User: A leucine juts from a helix of D-alanyl carrier protein, with the loops of an antibody Fv gathered around it. What does this site want from a binder?

The target: MKEKVLEIFIEVTGNDEISEDLDLNLFDAGLLDSLAIIEVLLQLEEKLGIKLQPTDLEREDMSTVNKLTAFLENRK

The starting Fv: VH: EVQLVQSGAEVKKPGSSVKVSCKASGYAFSLWLFSWVRQAPGQGLEWMGEILQYLGFLYYAQKFQGRVTITADESTSTAYMELSSLRSEDTAVYYCARLLNVTRAIDYWGQGTLVTVSS VL: NFMLTQPHSVSESPGKTVTISCTRSSGSIGSNPVQWYQQRPGSAPTTVIYRNPKRPSGVPDRFSGSIDSSSNSASLTISGLKTEDEADYYCQSYDSSVNAVVFGGGTKLTVL

Structure prediction before any mutation:
């Protein structure tokens, strides 16, 4: 799960340095905005078969690689 | 599968308006960026504007500001482009396109709609 | 507000290699992702490179992309040219400062 989440964030942001700190807050770093959030959700469906609406999570749930991974692993 | 199917060719007189439709299927329509791109005969590709319905994100190319209106109807999964005050220079093939939200890479194109403006 | 400039035409023989340039007028070519589209006569364009140098699934690896920071340009390279590669090619980027998609002027590739 974590490796796939990392790949999606790298693909969406175009930034490979995310792999160096999986707790980097991607909103604070300027790597995520409203368009990027939607793109992450679309790639979760395309690559992992995980269907999420933007209203299914808060920004804090996806602010780092580790947080989104935990959110996805705890979802039913 | 993702499909973008556009309305048929149109012949218009100068000074009138045209409204081209693009029906999308196979994906979450309101969450994707949608653009219109035109191509005059023998000419290059020209971006006209983009919409993302979910966010209310809407931008027009400066050249078309004031003449173009881009809308989307989620209930029918259909995007529209209306161009007013038509001139002969507006004769072109008009394409709808689905874009990746961050890179603006186009991953699907409609088949194109020829609009001919003649007196 | 940048422009992308391409050569108007290029030609080369079957089996050879051609490179099509896309030069950015202001700001760094590397600041925004670059795409390449192929358009055969009478058809809608199709994507051959996105977020340079990535290829969509189904695009042959003889299509490749590169960046040259010193000339502030992106390039599309097509090796092992086939007659079916004869088409118009467009580069494209995005100017986030004005929320505008920017296309290059297009290059007509002739395979002789």
């Amino acid at each position: 799960m974590k490796e796939k989440v990392l790949e999606i964030f790298i693909e969406v942001t175009g930034n490979d340095e995310i792999s160096e700190d999986l707790d980097l807050n991607l909103f604070d770093a300027g790597l995520l905005d409203s368009l990027a959030i939607i793109e992450v959700l679309l790639q979760l469906e395309e690559k992992l078969g995980i269907k999420l609406q933007p209203t299914d999570l808060e920004r804090e749930d996806m602010s780092t690689v580790n947080k989104l991974t935990a959110f996805l692993e705890n979802r039913k | 599968e993702v499909q973008l199917v556009q309305s048929g060719a149109e012949v218009k007189k100068p000074g009138s308006s045209v409204k081209v439709s693009c029906k999308a299927s196979g994906y979450a329509f309101s969450l994707w960026l949608f653009s219109w791109v035109r191509q005059a005969p023998g000419q290059g590709l020209e971006w006209m504007g983009e919409i993302l319905q979910y966010l209310g994100f809407l931008y027009y190319a400066q050249k078309f500001q004031g003449r173009v209106t881009i809308t989307a109807d989620e209930s029918t999964s259909t995007a529209y482009m209306e161009l007013s005050s038509l001139r002969s220079e507006d004769t072109a093939v008009y394409y709808c396109a689905r874009l990746l939200n961050v890179t603006r890479a186009i991953d699907y194109w409609g088949q194109g709609t020829l609009v001919t403006v003649s007196s | 507000n940048f422009m992308l400039t391409q050569p108007h035409s290029v030609s080369e023989s079957p089996g050879k290699t051609v490179t099509i340039s896309c030069t950015r007028s202001s700001g760094s070519i590397g600041s925004n992702p670059v795409q390449w589209y192929q358009q055969r006569p009478g058809s809608a364009p199709t994507t051959v490179i996105y977020r340079n140098p990535k290829r969509p699934s189904g695009v042959p690896d003889r299509f490749s992309g590169s960046i040259d920071s010193s000339s502030n340009s992106a390039s599309l390279t097509i090796s092992g040219l086939k007659t079916e590669d004869e088409a118009d090619y467009y580069c494209q980027s995005y100017d986030s400062s004005v929320n505008a998609v920017v296309f290059g002027g297009g290059t007509k590739l002739t395979v002789l």

Expert: That leucine is target L35, part of a hydrophobic patch with I38, L42 and P54, with acidic residues nearby. Every structure and binding change here is a computational prediction, with nothing measured. Numbering runs sequentially along each chain, and binder residues are marked VH or VL. Each round is compared with the template, the best design so far.

User: VH L55 rests against target S34, L35 and I38. With L to M at position 55, would predicted binding suffer?

Expert: Yes, it would, and the variant has no reliable placement on the target. Methionine is also hydrophobic, so leucine's branched shape may matter.

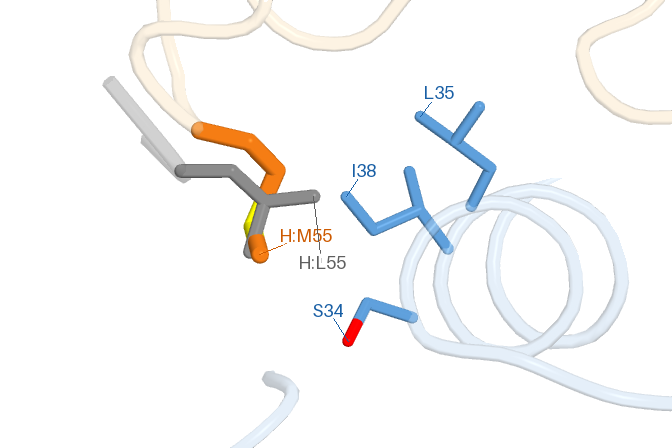
L to M at VH position 55 near target S34, L35 and I38, with the old side chain gray, the new one orange and target residues blue. These views use one predicted model apiece and draw its polar contacts as dashes; some don't hold up in repeat predictions, and the text doesn't count them.

User: VH W32 touches target L42. Is W to F at position 32 predicted to bind less or more avidly?

Expert: Less avidly. The modelled complex is uncertain, so contacts cannot explain why, but keeping an aromatic ring is apparently not enough.

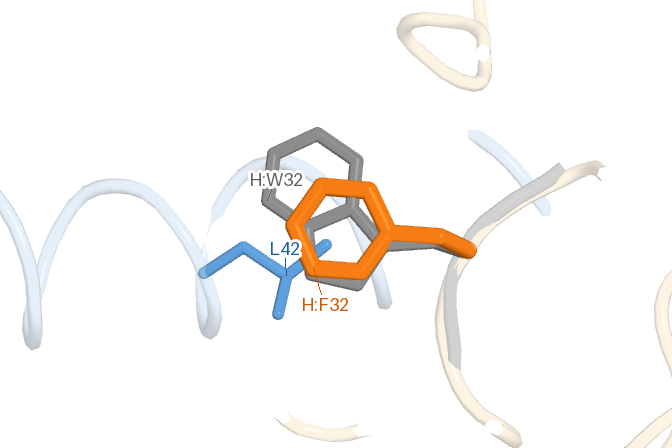
W to F at VH position 32, beside target L42.

User: VH V102 sits against target A36. Is modelled binding preserved with V to Y at position 102?

Expert: No, it's reduced, and no dependable arrangement emerges. Valine lies close to the helix, where a large ring probably lacks room.

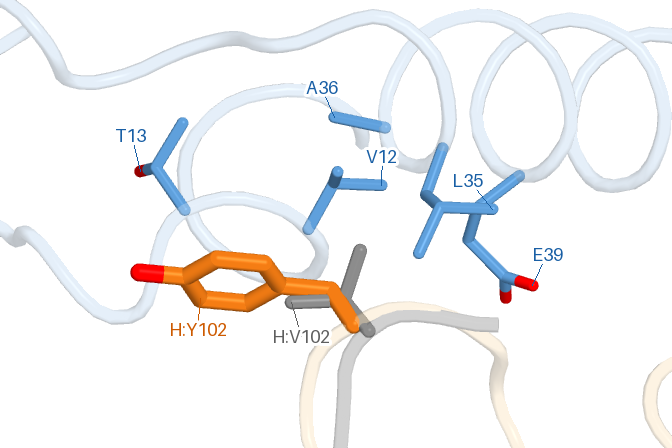
V to Y at VH position 102, with target L35, A36 and E39.

User: Describe the change in predicted affinity from L to Q at VH position 55, the leucine on target S34, L35 and I38.

Expert: Predicted affinity falls. Glutamine's contacts are unresolved, though a polar amide seems a poor partner for two hydrocarbon side chains.

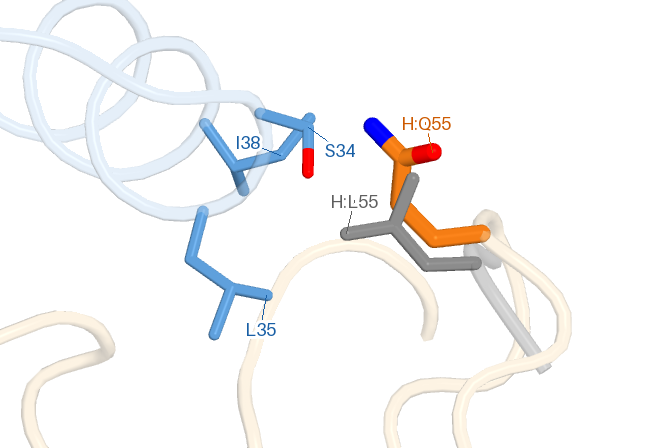
L to Q at VH position 55, with target S34, L35 and I38.

User: VH L31 nestles among target I38, L42 and P54. Say we make L to Y at position 31. Gain, loss, or no real change?

Expert: A predicted loss, without a trustworthy structure. Tyrosine may be too long and flat for this hydrophobic spot.

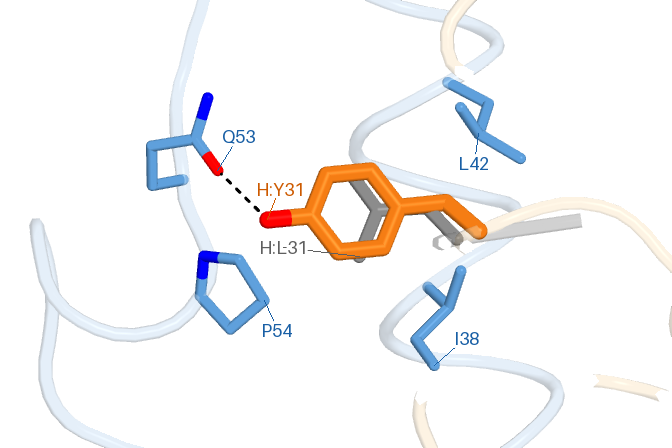
L to Y at VH position 31, among target I38, L42 and P54.

User: VH Y54 meets target I38 and P54, while VH L55 covers target S34, L35 and I38. Would Y to K at position 54 plus L to F at position 55 hurt?

Expert: Yes, binding is expected to suffer, and the docking is unclear. Losing one ring or crowding in another could be responsible, but this round cannot separate them.

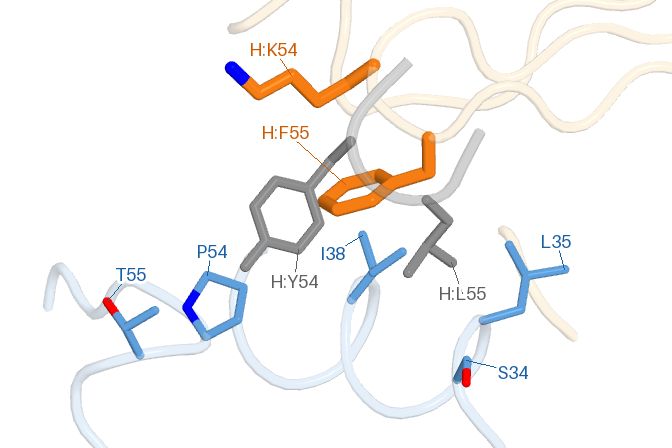
Y to K at VH position 54 and L to F at VH position 55, with target L35, I38 and P54.

User: What about L to T at VH position 55, against target S34, L35 and I38: less or more avid in the prediction?

Expert: Less avid, with no settled binding geometry. Threonine is branched, but probably too short and polar to substitute for leucine.

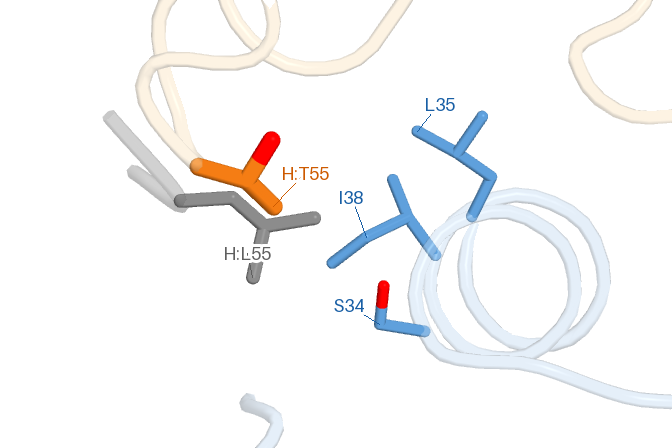
L to T at VH position 55, near target S34, L35 and I38.

User: Does computed binding survive L to T at VH position 31, where leucine touches target I38, L42 and P54?

Expert: It's reduced, and the new contacts are uncertain. With both a larger and a smaller residue faring worse, leucine's size and nonpolar surface seem to suit this spot.

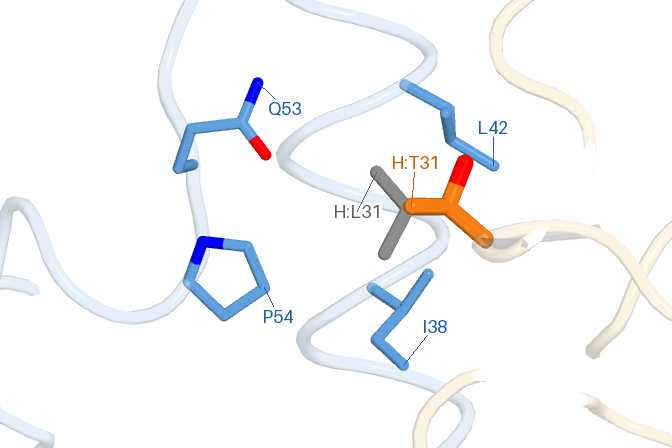
L to T at VH position 31, laid onto the template's pose beside target I38, L42 and P54.

User: How does predicted affinity respond to L to D at VH position 55, facing target S34, L35 and I38?

Expert: It falls, and the Fv cannot be placed with confidence. Burying a carboxylate against hydrocarbon would likely strip away its water with little in return.

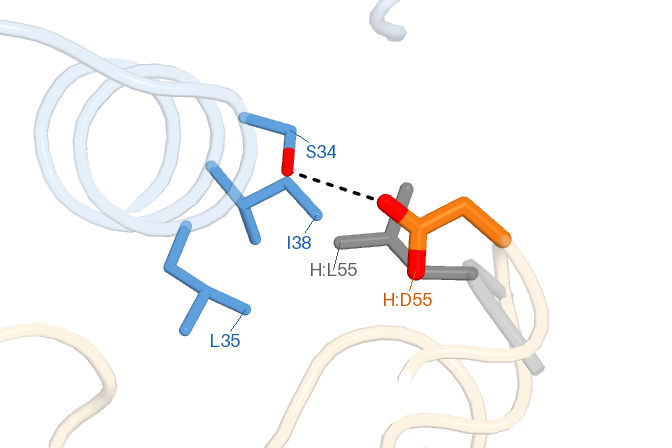
L to D at VH position 55, facing target S34, L35 and I38.

User: VH V102 contacts target A36, and VH R104 only grazes target L35. Say we combine V to K at position 102 with R to Y at position 104. Gain, loss, or neither?

Expert: A predicted loss, with no clear bound arrangement. A long, charged lysine may fit valine's place badly, though either replacement could be responsible.

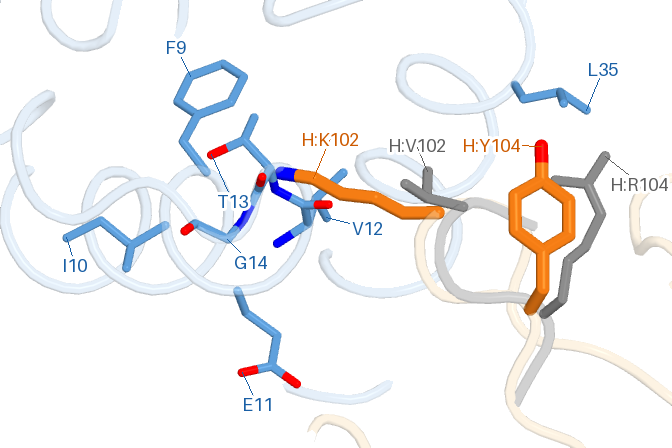
V to K at VH position 102 and R to Y at VH position 104, laid onto the template's pose near target E11, V12 and L35.

User: VH N101 leans on target L35 and makes a backbone hydrogen bond to target E39. Would N to Y at position 101 weaken modelled binding?

Expert: Yes, it would. The ring's position is in doubt, but its bulk may keep CDR-H3 from settling against the helix.

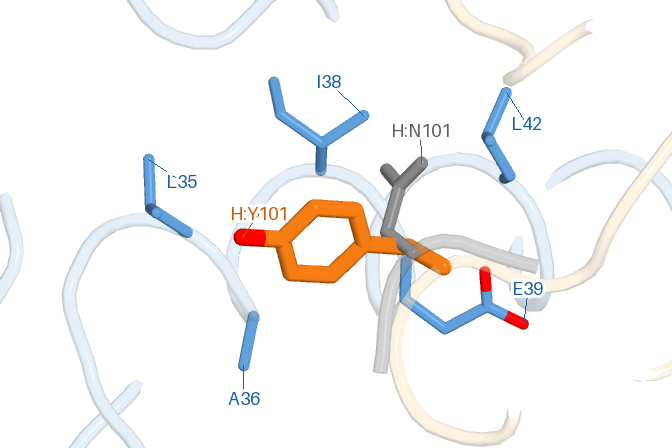
N to Y at VH position 101, with target L35, E39 and L42.

User: VH L31 touches target I38, L42 and P54. VL R51 lies against target E11, forming a salt bridge and a hydrogen bond to its backbone. With L to V at VH position 31 and R to Y at VL position 51, is predicted binding less or more avid?

Expert: Less avid, and the interface is poorly defined. Valine's shorter reach or the lost charge pair might explain it. The starting Fv remains the template.

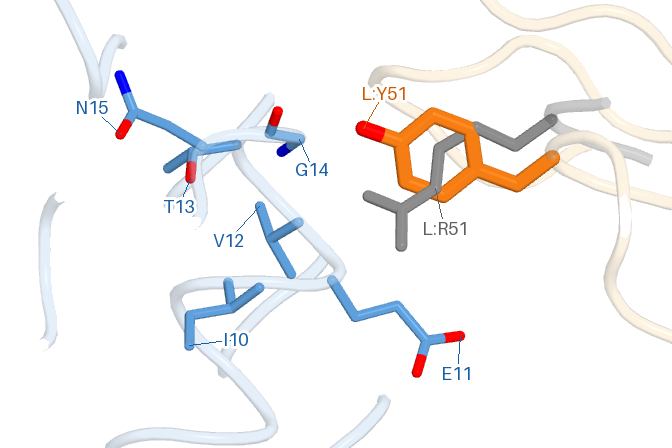
R to Y at VL position 51, near target E11, V12 and G14.

User: VH A28 has no consistent contact with the target. Is predicted binding preserved with A to Y at position 28?

Expert: Preserved and greatly improved, so this becomes the template. The tyrosine lies against target L42, E45 and L52 and hydrogen bonds to the L52 backbone, apparently reaching surface that alanine cannot.

Elsewhere, VH Y27 meets target K51, VH R98 forms a salt bridge with target E46, and VL Y50 hydrogen bonds to target E11. VL R51 loses its packing and salt bridge with that glutamate. The gain may therefore reflect a wider adjustment of the interface.

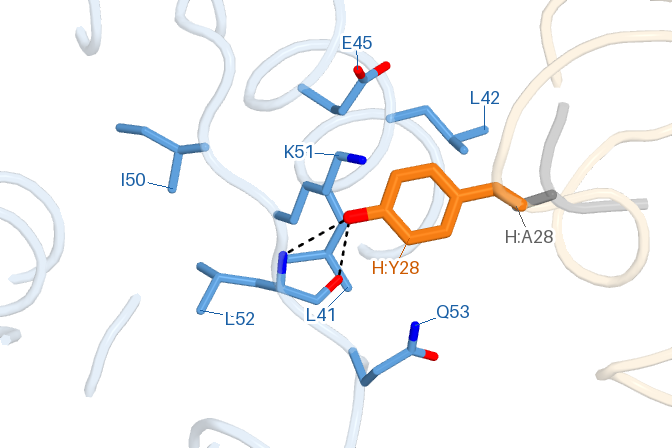
A to Y at VH position 28, with target L42, E45 and L52.

User: On this template, describe the effect of R to Y at VH position 104 alone, where arginine just brushes target L35.

Expert: Predicted affinity falls sharply, leaving no reliable complex. So slight a contact does not explain that. Arginine's positive charge may suit this acidic surface, or it may support the loop's shape.

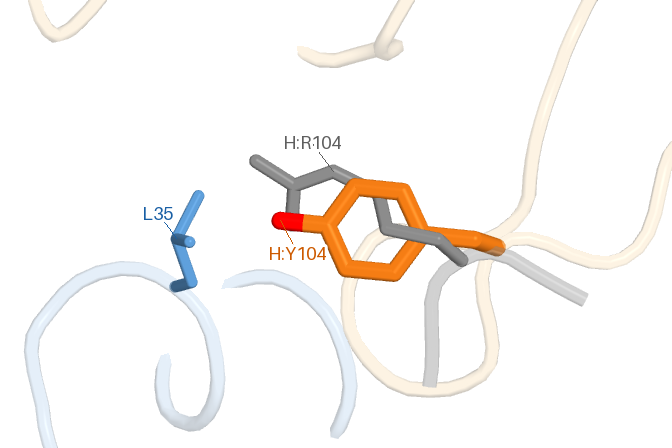
R to Y at VH position 104, beside target L35.

User: VH L55 still rests on target S34, L35 and I38. Say we put in L to N at position 55. Gain, loss, or no real change?

Expert: A large predicted loss, with contacts unresolved. Asparagine roughly shares leucine's outline, which suggests that hydrophobicity matters as well as shape.

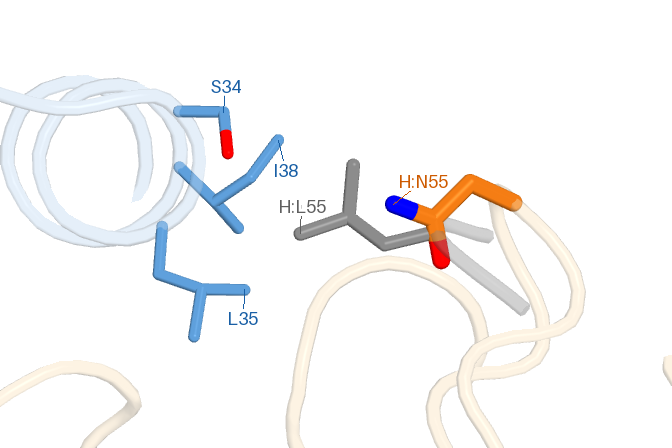
L to N at VH position 55, with target S34, L35 and I38.

User: If that same leucine were changed by L to K at VH position 55, would expected binding suffer?

Expert: Yes, severely, and no convincing placement appears. Lysine's flexible chain and charged tip probably make a poor cover for target L35 and I38.

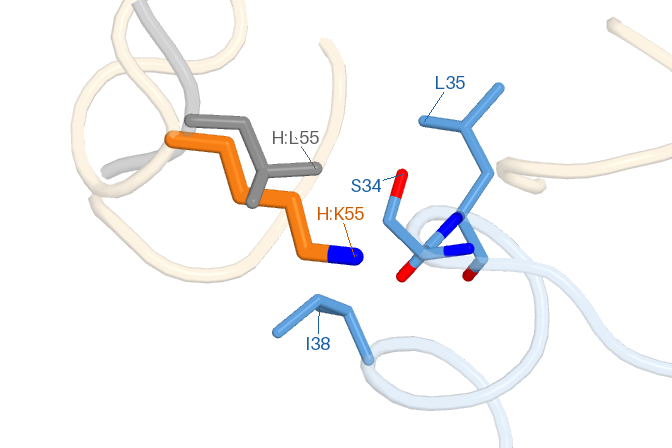
L to K at VH position 55, laid onto the template's pose near target S34, L35 and I38.

User: VH N101 now touches target L35 and E39, keeping its backbone hydrogen bond to the latter. Is N to P at position 101 predicted to bind less or more avidly?

Expert: Far more avidly, and proline joins VH Y28 in the template. It contacts target L35, E39 and L42. The hydrogen bond at this position goes, but VH T103 makes a backbone hydrogen bond to target E39 instead. VH L100 also meets that glutamate, and VH V102 reaches target L35.

In exchange, VH L31 leaves target L42, and VL R51 loses contacts with target V12 and G14. Proline's compact ring plausibly stiffens CDR-H3 while offering the helix a nonpolar face.

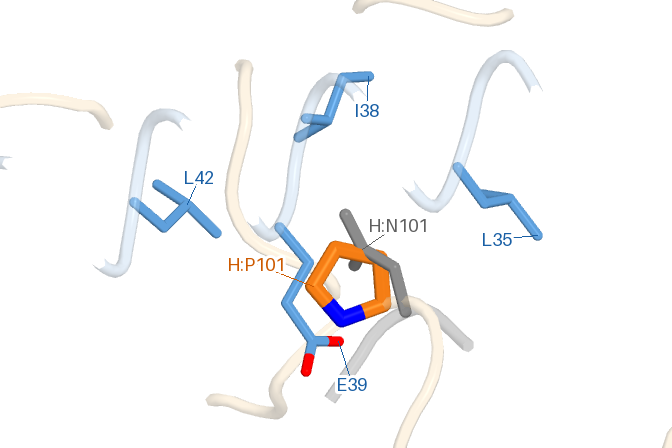
N to P at VH position 101, with target L35, E39 and L42.

User: VH Y28 contacts target L42, E45 and L52, with a hydrogen bond to the L52 backbone. VH W32 now touches target L42 and E46. Is modelled binding preserved with Y to S at position 28 and W to Q at position 32?

Expert: Preserved and improved, so both are carried forward. VH S28 hydrogen bonds to target E45 through both backbone and side chain, and VH Q32 stays against target L42. VH Y27 moves from target K51 to E45 and E46, and VH L31 regains target L42. VH L55 loses target L35, and VH L100 loses target E39.

Smaller polar residues may let CDR-H1 settle along the acidic edge, in a way that nonpolar phenylalanine at VH position 32 perhaps cannot. Neither replacement can be credited alone.

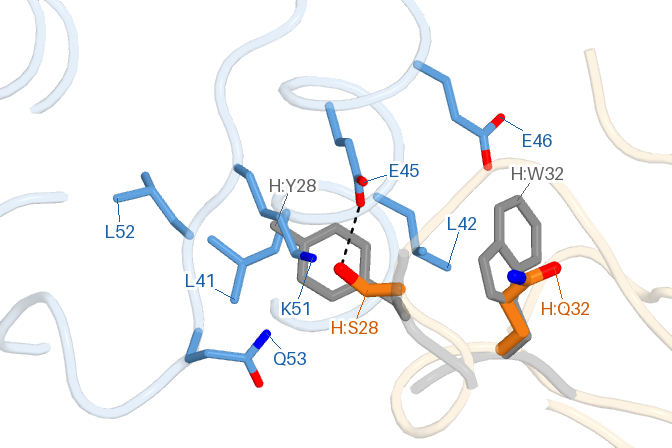
Y to S at VH position 28 and W to Q at VH position 32, with target L42, E45, E46 and L52.

User: Which design comes out best overall?

Expert: The one carrying VH S28, Q32 and P101, which is predicted to bind far better than the start and has a confidently modelled interface.

Its sequence: VH: EVQLVQSGAEVKKPGSSVKVSCKASGYSFSLQLFSWVRQAPGQGLEWMGEILQYLGFLYYAQKFQGRVTITADESTSTAYMELSSLRSEDTAVYYCARLLPVTRAIDYWGQGTLVTVSS VL: NFMLTQPHSVSESPGKTVTISCTRSSGSIGSNPVQWYQQRPGSAPTTVIYRNPKRPSGVPDRFSGSIDSSSNSASLTISGLKTEDEADYYCQSYDSSVNAVVFGGGTKLTVL

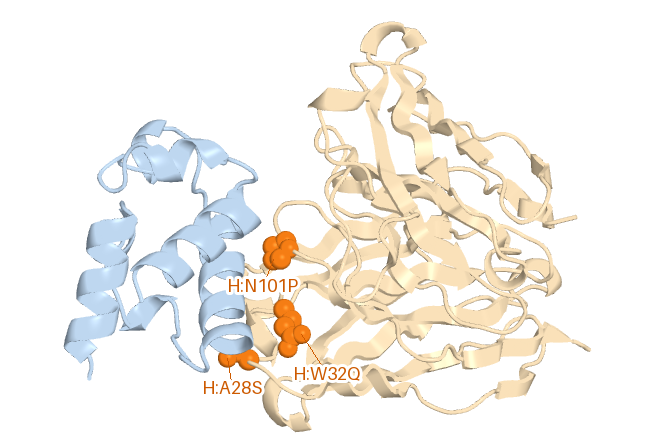
The whole final complex, with the target pale blue, the binder pale orange and side chains that differ from the start as orange spheres.

User: So what does this target want from a binder?

Expert: The predictions favor a closely fitted hydrophobic center. VH L31 sits among target I38, L42 and P54, and VH L55 lies on target S34 and I38, with the rings of VH Y54 and F57 covering target P54 and L35 respectively. In CDR-H3, compact VH P101 and V102 suit the helix at target L35, A36 and E39.

Around that center, they favor hydrogen bonding and positive charge facing the glutamates: VH S28 for target E45, VH R98 for target E46, and VL Y50, R51 and K54 for target E11. At VH position 28, tyrosine does far better than alanine, and serine does better still when paired with VH Q32 in the proline-bearing design.

They argue against replacing either central leucine, even with the other hydrophobic residues tried, against tyrosine's bulk at VH positions 101 and 102, and against trading VH R104 for tyrosine. Those variants lack dependable structures, so their rankings are firmer than the reasons offered for them.